# Redesigning an antibody against a bacterial anti-sigma factor antagonist

The surface this antibody Fv covered on its target, a bacterial anti-sigma factor antagonist, was mainly one face of a helix and a nearby loop rich in greasy side chains. All structures and binding effects described here were computed rather than measured.

Target sequence: MPMKINRRQQNGVTILDLSGTITVGEGDIELREAVNDEMENGTRNLLLNCASVTTIDSAGVGGLVSSYTTAQKRGGNLKLLNLSQRANNLLVITKLMSVFEIHDDEKEAVASF

Starting design: VH: QVQLKESGPGLVAPSQSLSITCTVSGFSLTRYSVNWVRQPPGKGLEWLGMILSGGIPLYNSALKSRLSISKDNSKSQVFLKMNSLHTDDTARYYCARNERNAMAYWGQGTTLTVSS VL: DIQMTQSPASLSASVGETVTITCRASGNVLDLVAWYQQKQGKSPQLLVYYADNLADGVPSRFSGSGSGTQYSLKINSLQPEDFGSYYCQHSLLIPHTFGGGTKLEIK

Predicted complex (target, then binder):
Amino acid sequence: MPMKINRRQQNGVTILDLSGTITVGEGDIELREAVNDEMENGTRNLLLNCASVTTIDSAGVGGLVSSYTTAQKRGGNLKLLNLSQRANNLLVITKLMSVFEIHDDEKEAVASF
Amino acid sequence: QVQLKESGPGLVAPSQSLSITCTVSGFSLTRYSVNWVRQPPGKGLEWLGMILSGGIPLYNSALKSRLSISKDNSKSQVFLKMNSLHTDDTARYYCARNERNAMAYWGQGTTLTVSS
Amino acid sequence: DIQMTQSPASLSASVGETVTITCRASGNVLDLVAWYQQKQGKSPQLLVYYADNLADGVPSRFSGSGSGTQYSLKINSLQPEDFGSYYCQHSLLIPHTFGGGTKLEIK
Repeated sequence: MPMKINRRQQNGVTILDLSGTITVGEGDIELREAVNDEMENGTRNLLLNCASVTTIDSAGVGGLVSSYTTAQKRGGNLKLLNLSQRANNLLVITKLMSVFEIHDDEKEAVASF
Repeated sequence: QVQLKESGPGLVAPSQSLSITCTVSGFSLTRYSVNWVRQPPGKGLEWLGMILSGGIPLYNSALKSRLSISKDNSKSQVFLKMNSLHTDDTARYYCARNERNAMAYWGQGTTLTVSS
Repeated sequence: DIQMTQSPASLSASVGETVTITCRASGNVLDLVAWYQQKQGKSPQLLVYYADNLADGVPSRFSGSGSGTQYSLKINSLQPEDFGSYYCQHSLLIPHTFGGGTKLEIK
């Protein structure tokens, strides 16, 4: 199913609650567009909540890296919350885990900005 | 004021084990990853690994079999352990805070000499 | 592993000259390149992050550039305090390898 994104704010941090899949031609495009829109509208502290993301593929990892670099180019910061074990394993296998700050507690993640 | 300070044994015999402690202040280890970097005398910098804010260690594959990185968040300490030391492990060892995939804050480093 | 081939290994230049140090990555590193300056006996200091952003407090005579596999550090109007060693590093894939370094000597 297509990815859905719900936006909320907590203590100056914009949180995007992602649900569904981050895969080629679906969730990856929607993710990149949402992050671009946030940065264009002045957002600088962005937290991606992945608790309801069920599937991610190599295009989805590319989307996460692209979103991170977009935030960096705009002087912002992008962090990940609640990655599944599968997503963590994919980041380990691809050797990209070090690119991201990954949290498993929202209060702690929000305080990290 | 962000600070990192390395402390270690200074001199160790070959085949023994090394333990270096990085004590940090001015930031929480739950919020920032920390890198380990070494520099042999007169030579360049070598990335050894890092520990992520969530506690997952990542290692340079060339050293992974001998290397262990861990931390104690409540004591603000990061630990580097290395087994089976060689004279080639003689170097200055640094810890550095990771932020935005770069290291703006470094410790002063501690020298390890491996000599019989 | 991605290797960073840094050149030149050593360089002599006069005060007021412009110098350029280059790093070639063995694979695309997506601009995740940092440059460090190390003065003798001191810890490295960050000059540039994300290929072309100056770190706080770094003089504007330093600049980074590049994309893909080719990256450069440029020092305009070289000053006596710029003497030392310079290193590039990528941070895309682990290990986060450094270039071999460039020793800059002032004539």

Binder residues carry H: or L: for the heavy or light chain, and target residues have no prefix. Numbering is sequential along each chain.

At the start, the helix presented Y68, T69, Q72 and K73 to CDR-H3 and CDR-L2. The loop from K95 to V99 met CDR-H2, CDR-H3, CDR-L1 and CDR-L3.

## H:I56P

H:I56, in CDR-H2, rested against M97. Versus the starting design, the H:I56P variant was predicted to be about as good a binder. Proline only grazed M97, suggesting that this contact mattered little. Isoleucine stayed.

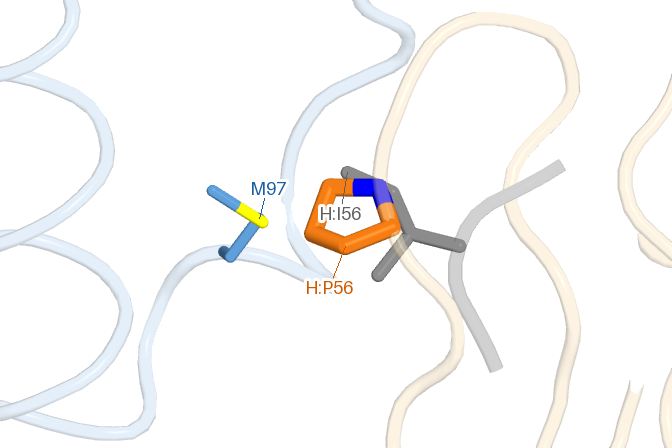
H:I56P beside M97, with the old side chain gray, the new one orange and target residues blue. These views use one predicted model apiece and draw its polar contacts as dashes; a bond that most other predictions lack is treated as absent in the text.

## H:R100S, L:L92I, L:L93Q and L:H96L

H:R100 lay against Q72. In CDR-L3, L:L92 touched L96, L:L93 touched K95 and L96, and L:H96 hydrogen-bonded to S98. Basically, these changes pushed predicted binding downward. L:I92 still reached L96 and L:Q93 reached K95, but H:S100 hardly met the helix and L:L96 could not hydrogen-bond to S98. Either loss may have contributed, and the set was dropped.

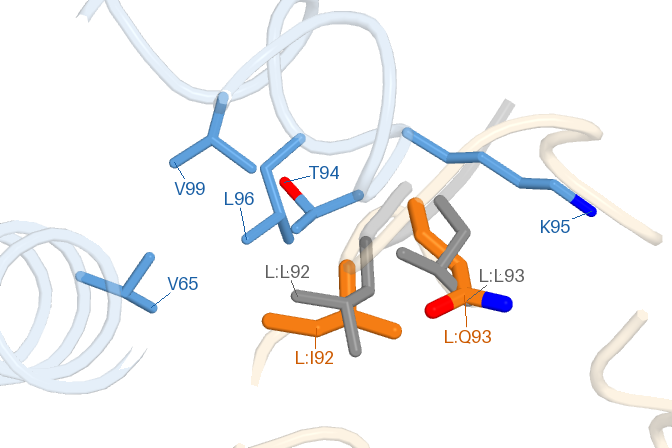
L:L92I and L:L93Q with V65, T94, K95, L96 and V99.

## H:S53A

H:S53, in CDR-H2, brushed E101, I102 and H103. Applied to this binder, H:S53A was predicted to be neutral for binding. Alanine made no lasting contact, so the serine hydroxyl apparently contributed little here. The change was not kept.

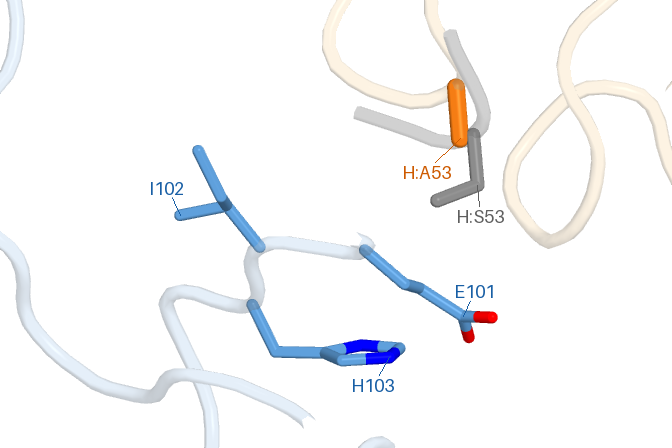
H:S53A near E101, I102 and H103.

## H:L52Y

H:L52, also in CDR-H2, leaned on M97. With H:L52Y, the binder's predicted affinity rose sharply. Tyrosine retained M97, reached I102 and hydrogen-bonded to the backbone of M97, S98 and F100. Elsewhere, H:S53 bonded to H103 and H:R100 to Q72. In this setting, a long ring tipped with a hydroxyl seemed well suited to the loop's exposed backbone. This became the best design so far.

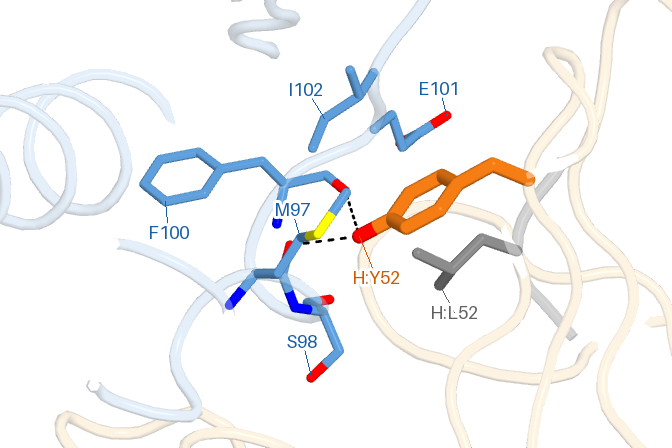
H:L52Y with M97, S98, F100, E101 and I102.

## L:L92F

L:L92 sat against L96. Within the binder, the L:L92F change decreased predicted affinity. Phenylalanine touched L96 and V99, and its backbone hydrogen-bonded to S98. These added contacts did not explain the decline, and leucine stayed.

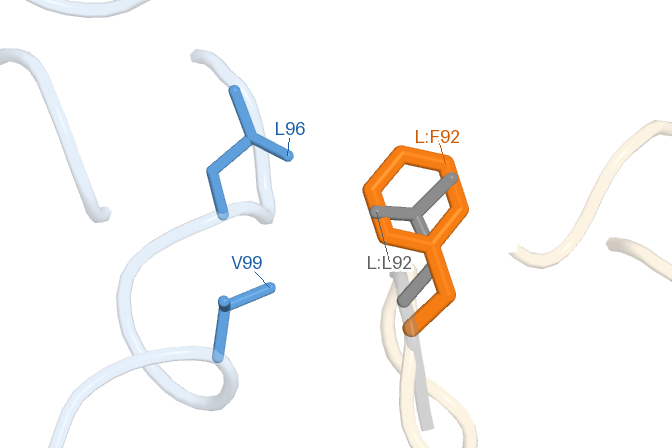
L:L92F beside L96 and V99.

## H:Y52F, H:L58R, H:N98R and L:S91P

H:Y52 held the loop backbone and H:L58 covered M97 and S98, while H:N98 skimmed E101 and L:S91 skimmed S98 and V99. After these changes, the binder was expected to bind far more loosely. No reliable complex emerged. Removing the hydroxyl, adding positive charges or constraining CDR-L3 with proline could each have hurt. All were discarded.

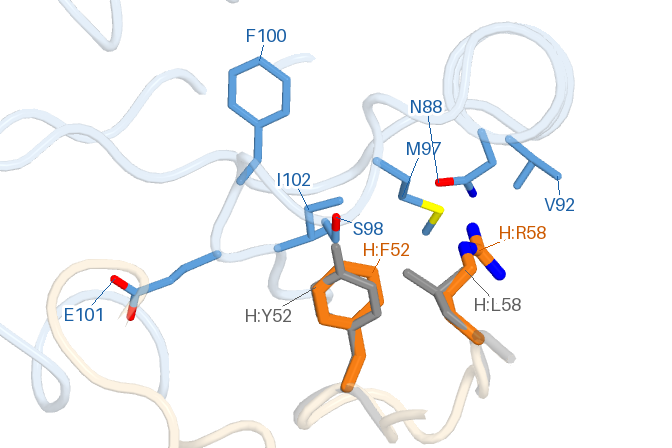
H:Y52F and H:L58R laid onto the earlier design's pose, near M97, S98, F100, E101 and I102.

## L:L30F, L:L92F, L:L93Q and L:I94T

L:L30, in CDR-L1, only grazed V65 and T69. L:L92 touched L96, L:L93 touched K95 and L96, and L:I94 met S98 while pairing backbones with K95. Versus the best design so far, this variant was predicted to be the stronger binder.

L:F30 settled on G62 and V65, and L:F92 bridged V65 and L96. L:Q93 hydrogen-bonded to the T94 backbone, L:T94 preserved the backbone pairing, and framework residue L:D1 gained a salt bridge to K95. Since L:L92F alone had lowered predicted binding, its companions either changed how it fitted or outweighed its cost. The whole set was carried forward.

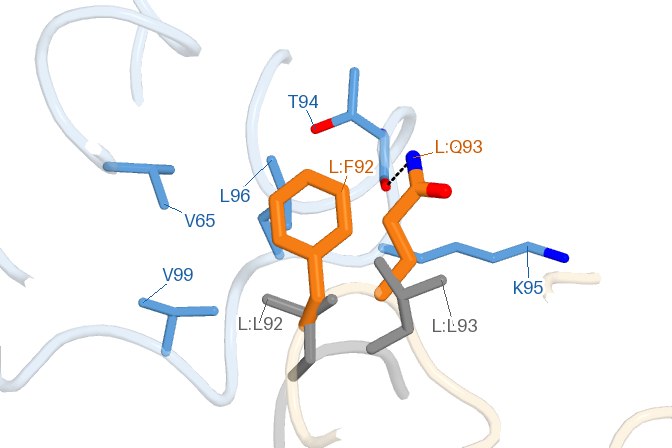
L:L92F and L:L93Q with V65, T94, K95, L96 and V99.

## H:N101L, L:F30W, L:D31S and L:L32V

H:N101, in CDR-H3, hydrogen-bonded to Y68 and the V99 backbone. In CDR-L1, L:F30 covered G62 and V65, L:D31 formed a salt bridge with K73, and L:L32 touched T69 and V99. Basically, this set pushed predicted binding far downward. The binder could not be placed with confidence. Losing polar partners while resizing the hydrophobic residues may have been too disruptive, and nothing was kept.

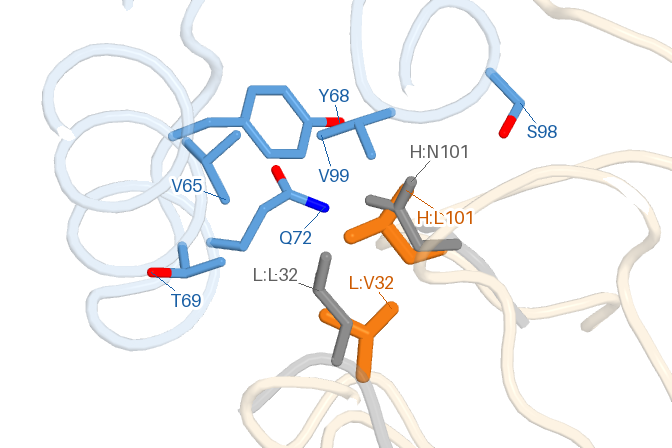
H:N101L and L:L32V with V65, Y68, T69, Q72, S98 and V99.

## H:I56L

By now H:I56 made only glancing contact with M97. Applied to this binder, H:I56L was predicted to be neutral. Leucine's contact was just as faint, which, like the proline result, suggested a tolerant position. Isoleucine remained.

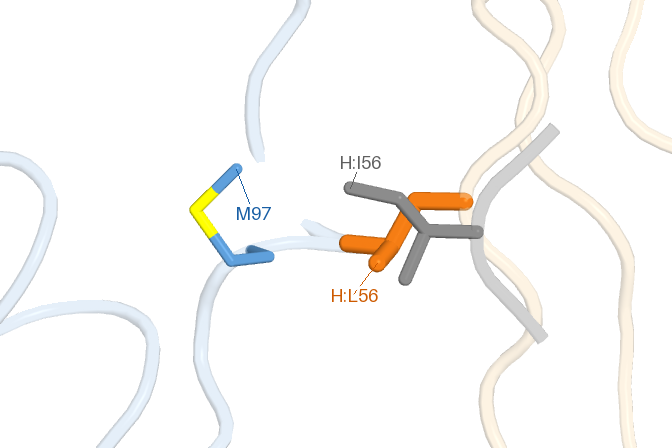
H:I56L beside M97.

## L:F30G

L:F30 lay over G62 and V65. When the binder was modified through L:F30G, its predicted affinity fell steeply. The model found no dependable binding arrangement. G62 has no side chain, so it plausibly leaves room for a ring to lie against the helix. Glycine would vacate that space and might also loosen CDR-L1. Phenylalanine stayed.

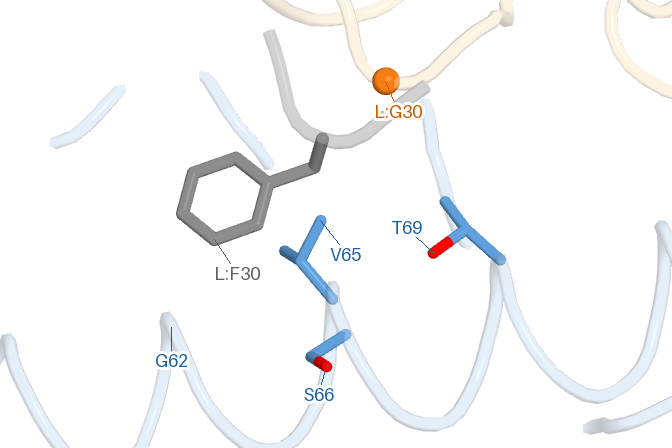
L:F30G with G62, V65, S66 and T69.

## H:N101D, L:F30G, L:D52K and L:Q93Y

H:N101 linked Y68 with V99, and L:F30 covered G62 and V65. L:D52, in CDR-L2, paired with K73, while L:Q93 engaged T94 and L96. Within the binder, these changes greatly decreased predicted affinity. Again the pose was uncertain. L:F30G had done as much alone, so the others could not be judged, although lysine facing K73 would be expected to repel it. The set was rejected.

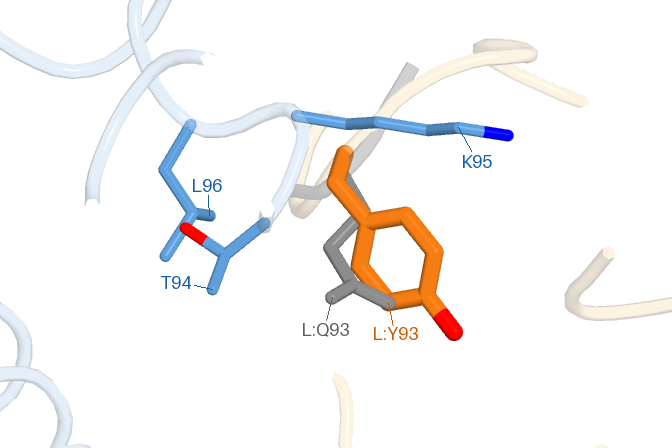
L:Q93Y laid onto the earlier design's pose, near T94, K95 and L96.

## H:Y52L

With the revised light chain, H:Y52 retained only its hydrogen bond to the F100 backbone. After H:Y52L, the binder was predicted to bind tighter. The restored leucine nestled against M97 and S98, and H:L58 gained contact with M97. Tyrosine had apparently stopped earning its bulk once most of its contacts were gone, leaving compact hydrophobic packing the better option. This became the best design so far.

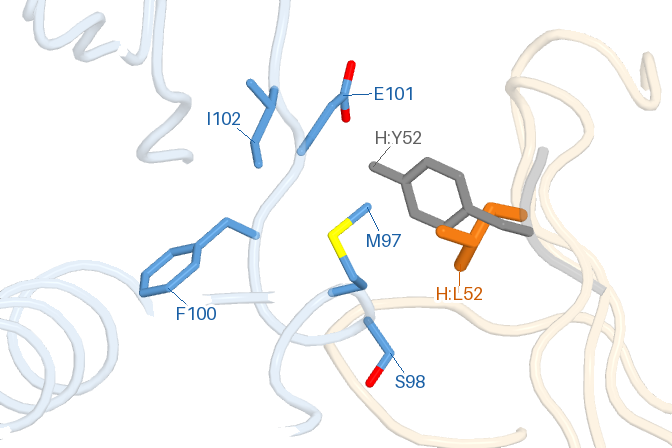
H:Y52L with M97, S98, F100, E101 and I102.

## H:R31S, H:L52A, L:F30L and L:Y50H

H:R31, in CDR-H1, brushed S112. H:L52 covered M97 and S98, and L:F30 covered G62 and V65. L:Y50, in CDR-L2, lay along Q72 and K73 and hydrogen-bonded to Q72. Versus the best design so far, this variant was modelled as a much weaker binder.

H:S31 and H:A52 made no stable contacts, L:L30 touched T69 instead, and L:H50 merely rested on Q72. The bonds from L:D52 and L:N53 to K73 also vanished. Smaller side chains seemed to leave both helix and loop poorly covered, and none was kept.

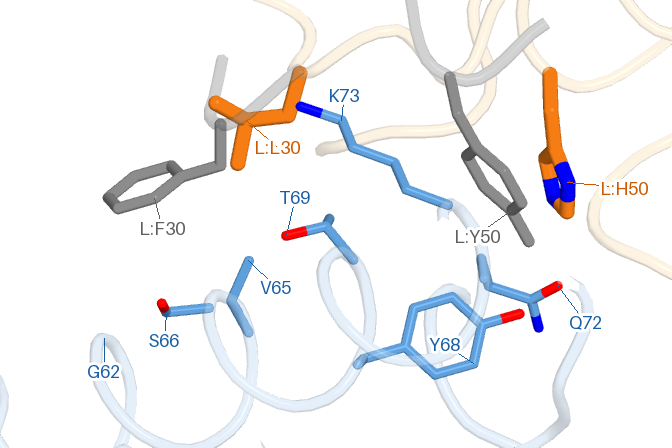
L:Y50H and L:F30L with G62, V65, S66, Y68, T69, Q72 and K73.

## L:F30N, L:Y50W, L:F92L and L:T94Q

L:F30 and L:F92 shared V65 and reached G62 and L96 respectively. L:Y50 held Q72 and K73, and L:T94 paired backbones with K95. Basically, these changes drove predicted binding well downward.

L:L92 and L:Q94 preserved their predecessors' contacts. However, L:N30 lost G62, and L:W50 lost both K73 and the hydrogen bond to Q72. L:N53 and L:Q93 also lost their bonds to the target backbone. A poorer grip on the helix was one plausible cause, and the set was dropped.

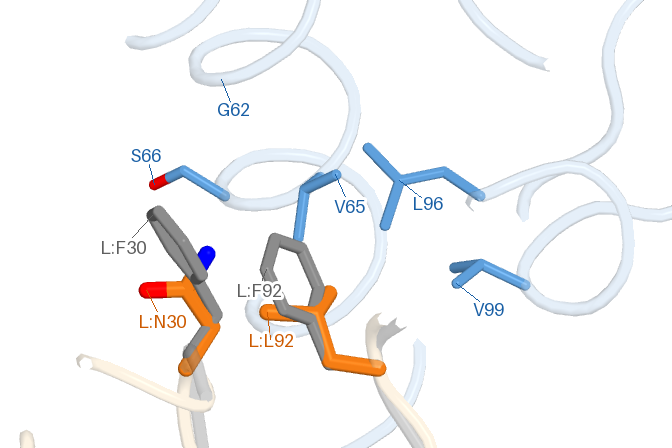
L:F92L and L:F30N with G62, V65, S66, L96 and V99.

## H:R31G, H:I56L, H:N101F and L:Y50R

H:R31 and H:I56 lightly touched S112 and M97 respectively. H:N101 bonded to Y68 and V99, and L:Y50 engaged Q72 and K73. Applied together, these changes were predicted to be highly detrimental.

H:G31 lost contact, while H:L56 moved against M97. H:F101 touched Y68 and V99 without hydrogen bonds, L:R50 scarcely reached Q72, and the L:D52 salt bridge disappeared. The missing polar bonds and a positive charge near K73 were reasonable suspects. Nothing was carried forward.

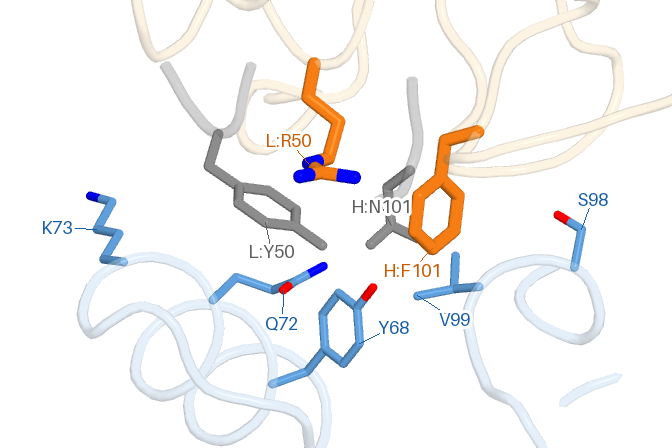
H:N101F and L:Y50R with Y68, Q72, K73, S98 and V99.

## H:I56V, H:R100Y, L:L32W and L:H96T

H:I56 grazed M97, H:R100 bonded to the G76 backbone, L:L32 sat between T69 and V99, and L:H96 bonded to S98. With these modifications, the binder's predicted affinity fell sharply. No convincing pose remained to inspect. Tryptophan may have crowded the space between helix and loop, though the replaced hydrogen-bonding residues could matter as much. The set was discarded.

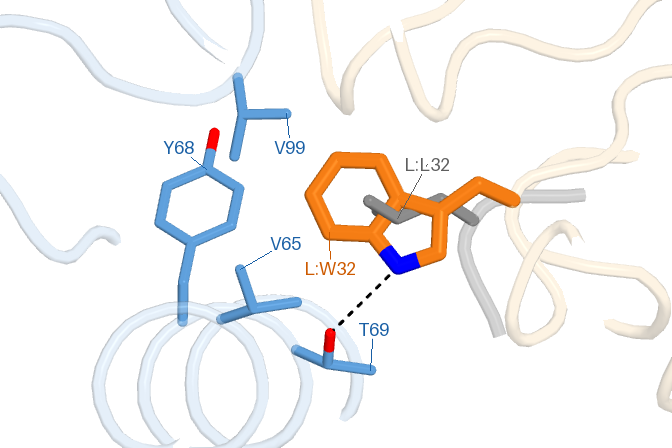
L:L32W with V65, Y68, T69 and V99.

## H:N101T

H:N101 lay against Y68 and hydrogen-bonded to it and to the V99 backbone. Within the binder, the H:N101T change decreased predicted affinity. Threonine still touched Y68 but made neither bond. Asparagine's amide, which can both donate and accept hydrogen bonds, probably had the reach and geometry to tie helix to loop. Asparagine stayed.

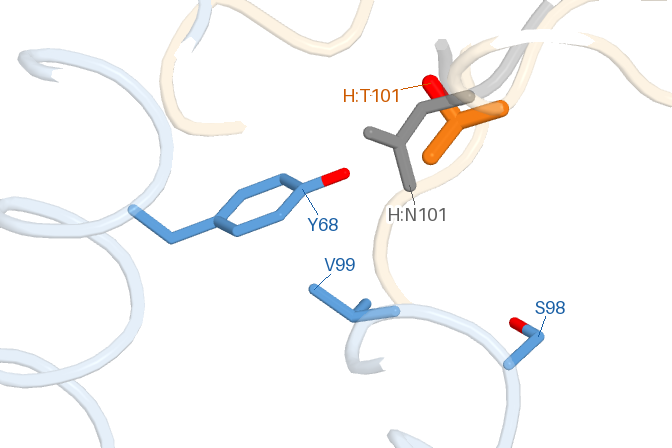
H:N101T with Y68, S98 and V99.

## H:L52Y, L:F30L, L:L32F and L:Q93M

H:L52 covered M97 and S98, L:F30 covered G62 and V65, L:L32 touched T69 and V99, and L:Q93 engaged T94 and L96. After these changes, the binder was expected to bind far more loosely.

H:Y52 recovered its backbone bonds to M97, S98 and F100, and L:F32 added Y68. But L:L30 only skimmed the helix, L:M93 touched K95 without bonding to T94, and the L:D1 salt bridge disappeared. The light-chain losses may have outweighed whatever tyrosine offered. The set was rejected.

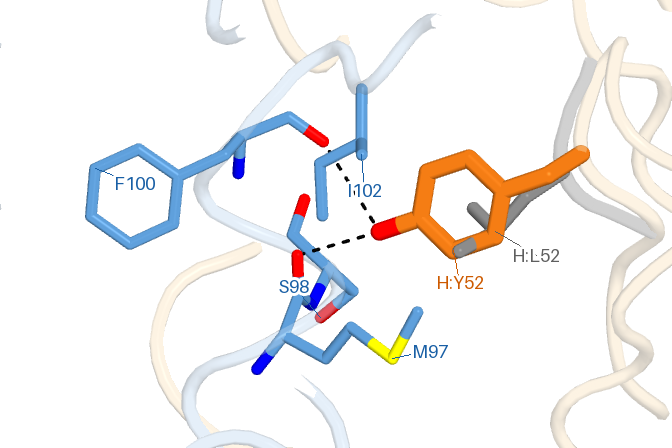
H:L52Y with M97, S98, F100 and I102, the old binder laid onto the new pose.

## The resulting design

The overall best was the H:Y52L variant, which had a confidently modelled interface and was predicted to bind far better than the start. Because heavy-chain position 52 had returned to leucine, its net changes were L:L30F, L:L92F, L:L93Q and L:I94T.

Final design: VH: QVQLKESGPGLVAPSQSLSITCTVSGFSLTRYSVNWVRQPPGKGLEWLGMILSGGIPLYNSALKSRLSISKDNSKSQVFLKMNSLHTDDTARYYCARNERNAMAYWGQGTTLTVSS VL: DIQMTQSPASLSASVGETVTITCRASGNVFDLVAWYQQKQGKSPQLLVYYADNLADGVPSRFSGSGSGTQYSLKINSLQPEDFGSYYCQHSFQTPHTFGGGTKLEIK

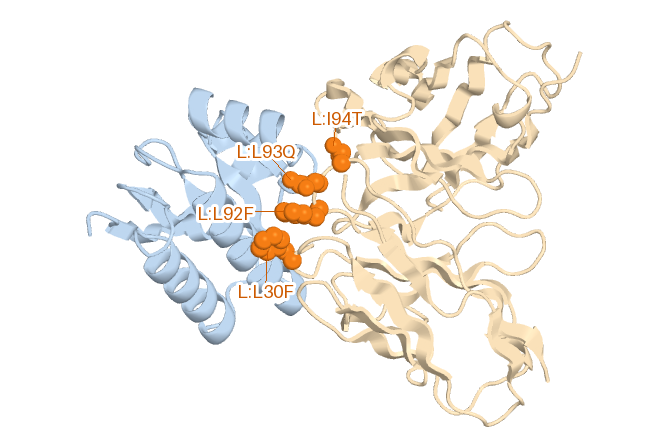
The final complex, with the target pale blue, the binder pale orange and side chains that differ from the start as orange spheres.

## What this target wants from a binder

The predictions favored hydrophobic cover over G62, V65 and L96, alongside hydrogen bonds linking helix and loop. The clearest single-change evidence supported phenylalanine at L:30 and asparagine at H:101. L:F92 was favored only together with L:F30, L:Q93 and L:T94. At H:52, tyrosine was preferred with the original light chain and leucine with the revised one, whereas H:56 tolerated both replacements tested alone.

With less direct evidence, the models favored keeping L:Y50 against Q72, the acidic L:D31 and L:D52 near K73, leucine at L:32 between T69 and V99, and L:H96 bonded to S98. They argued against shrinking L:F30, removing the H:N101 amide or, more tentatively, placing positive charge beside K73. Extra contacts alone did not guarantee better predicted binding.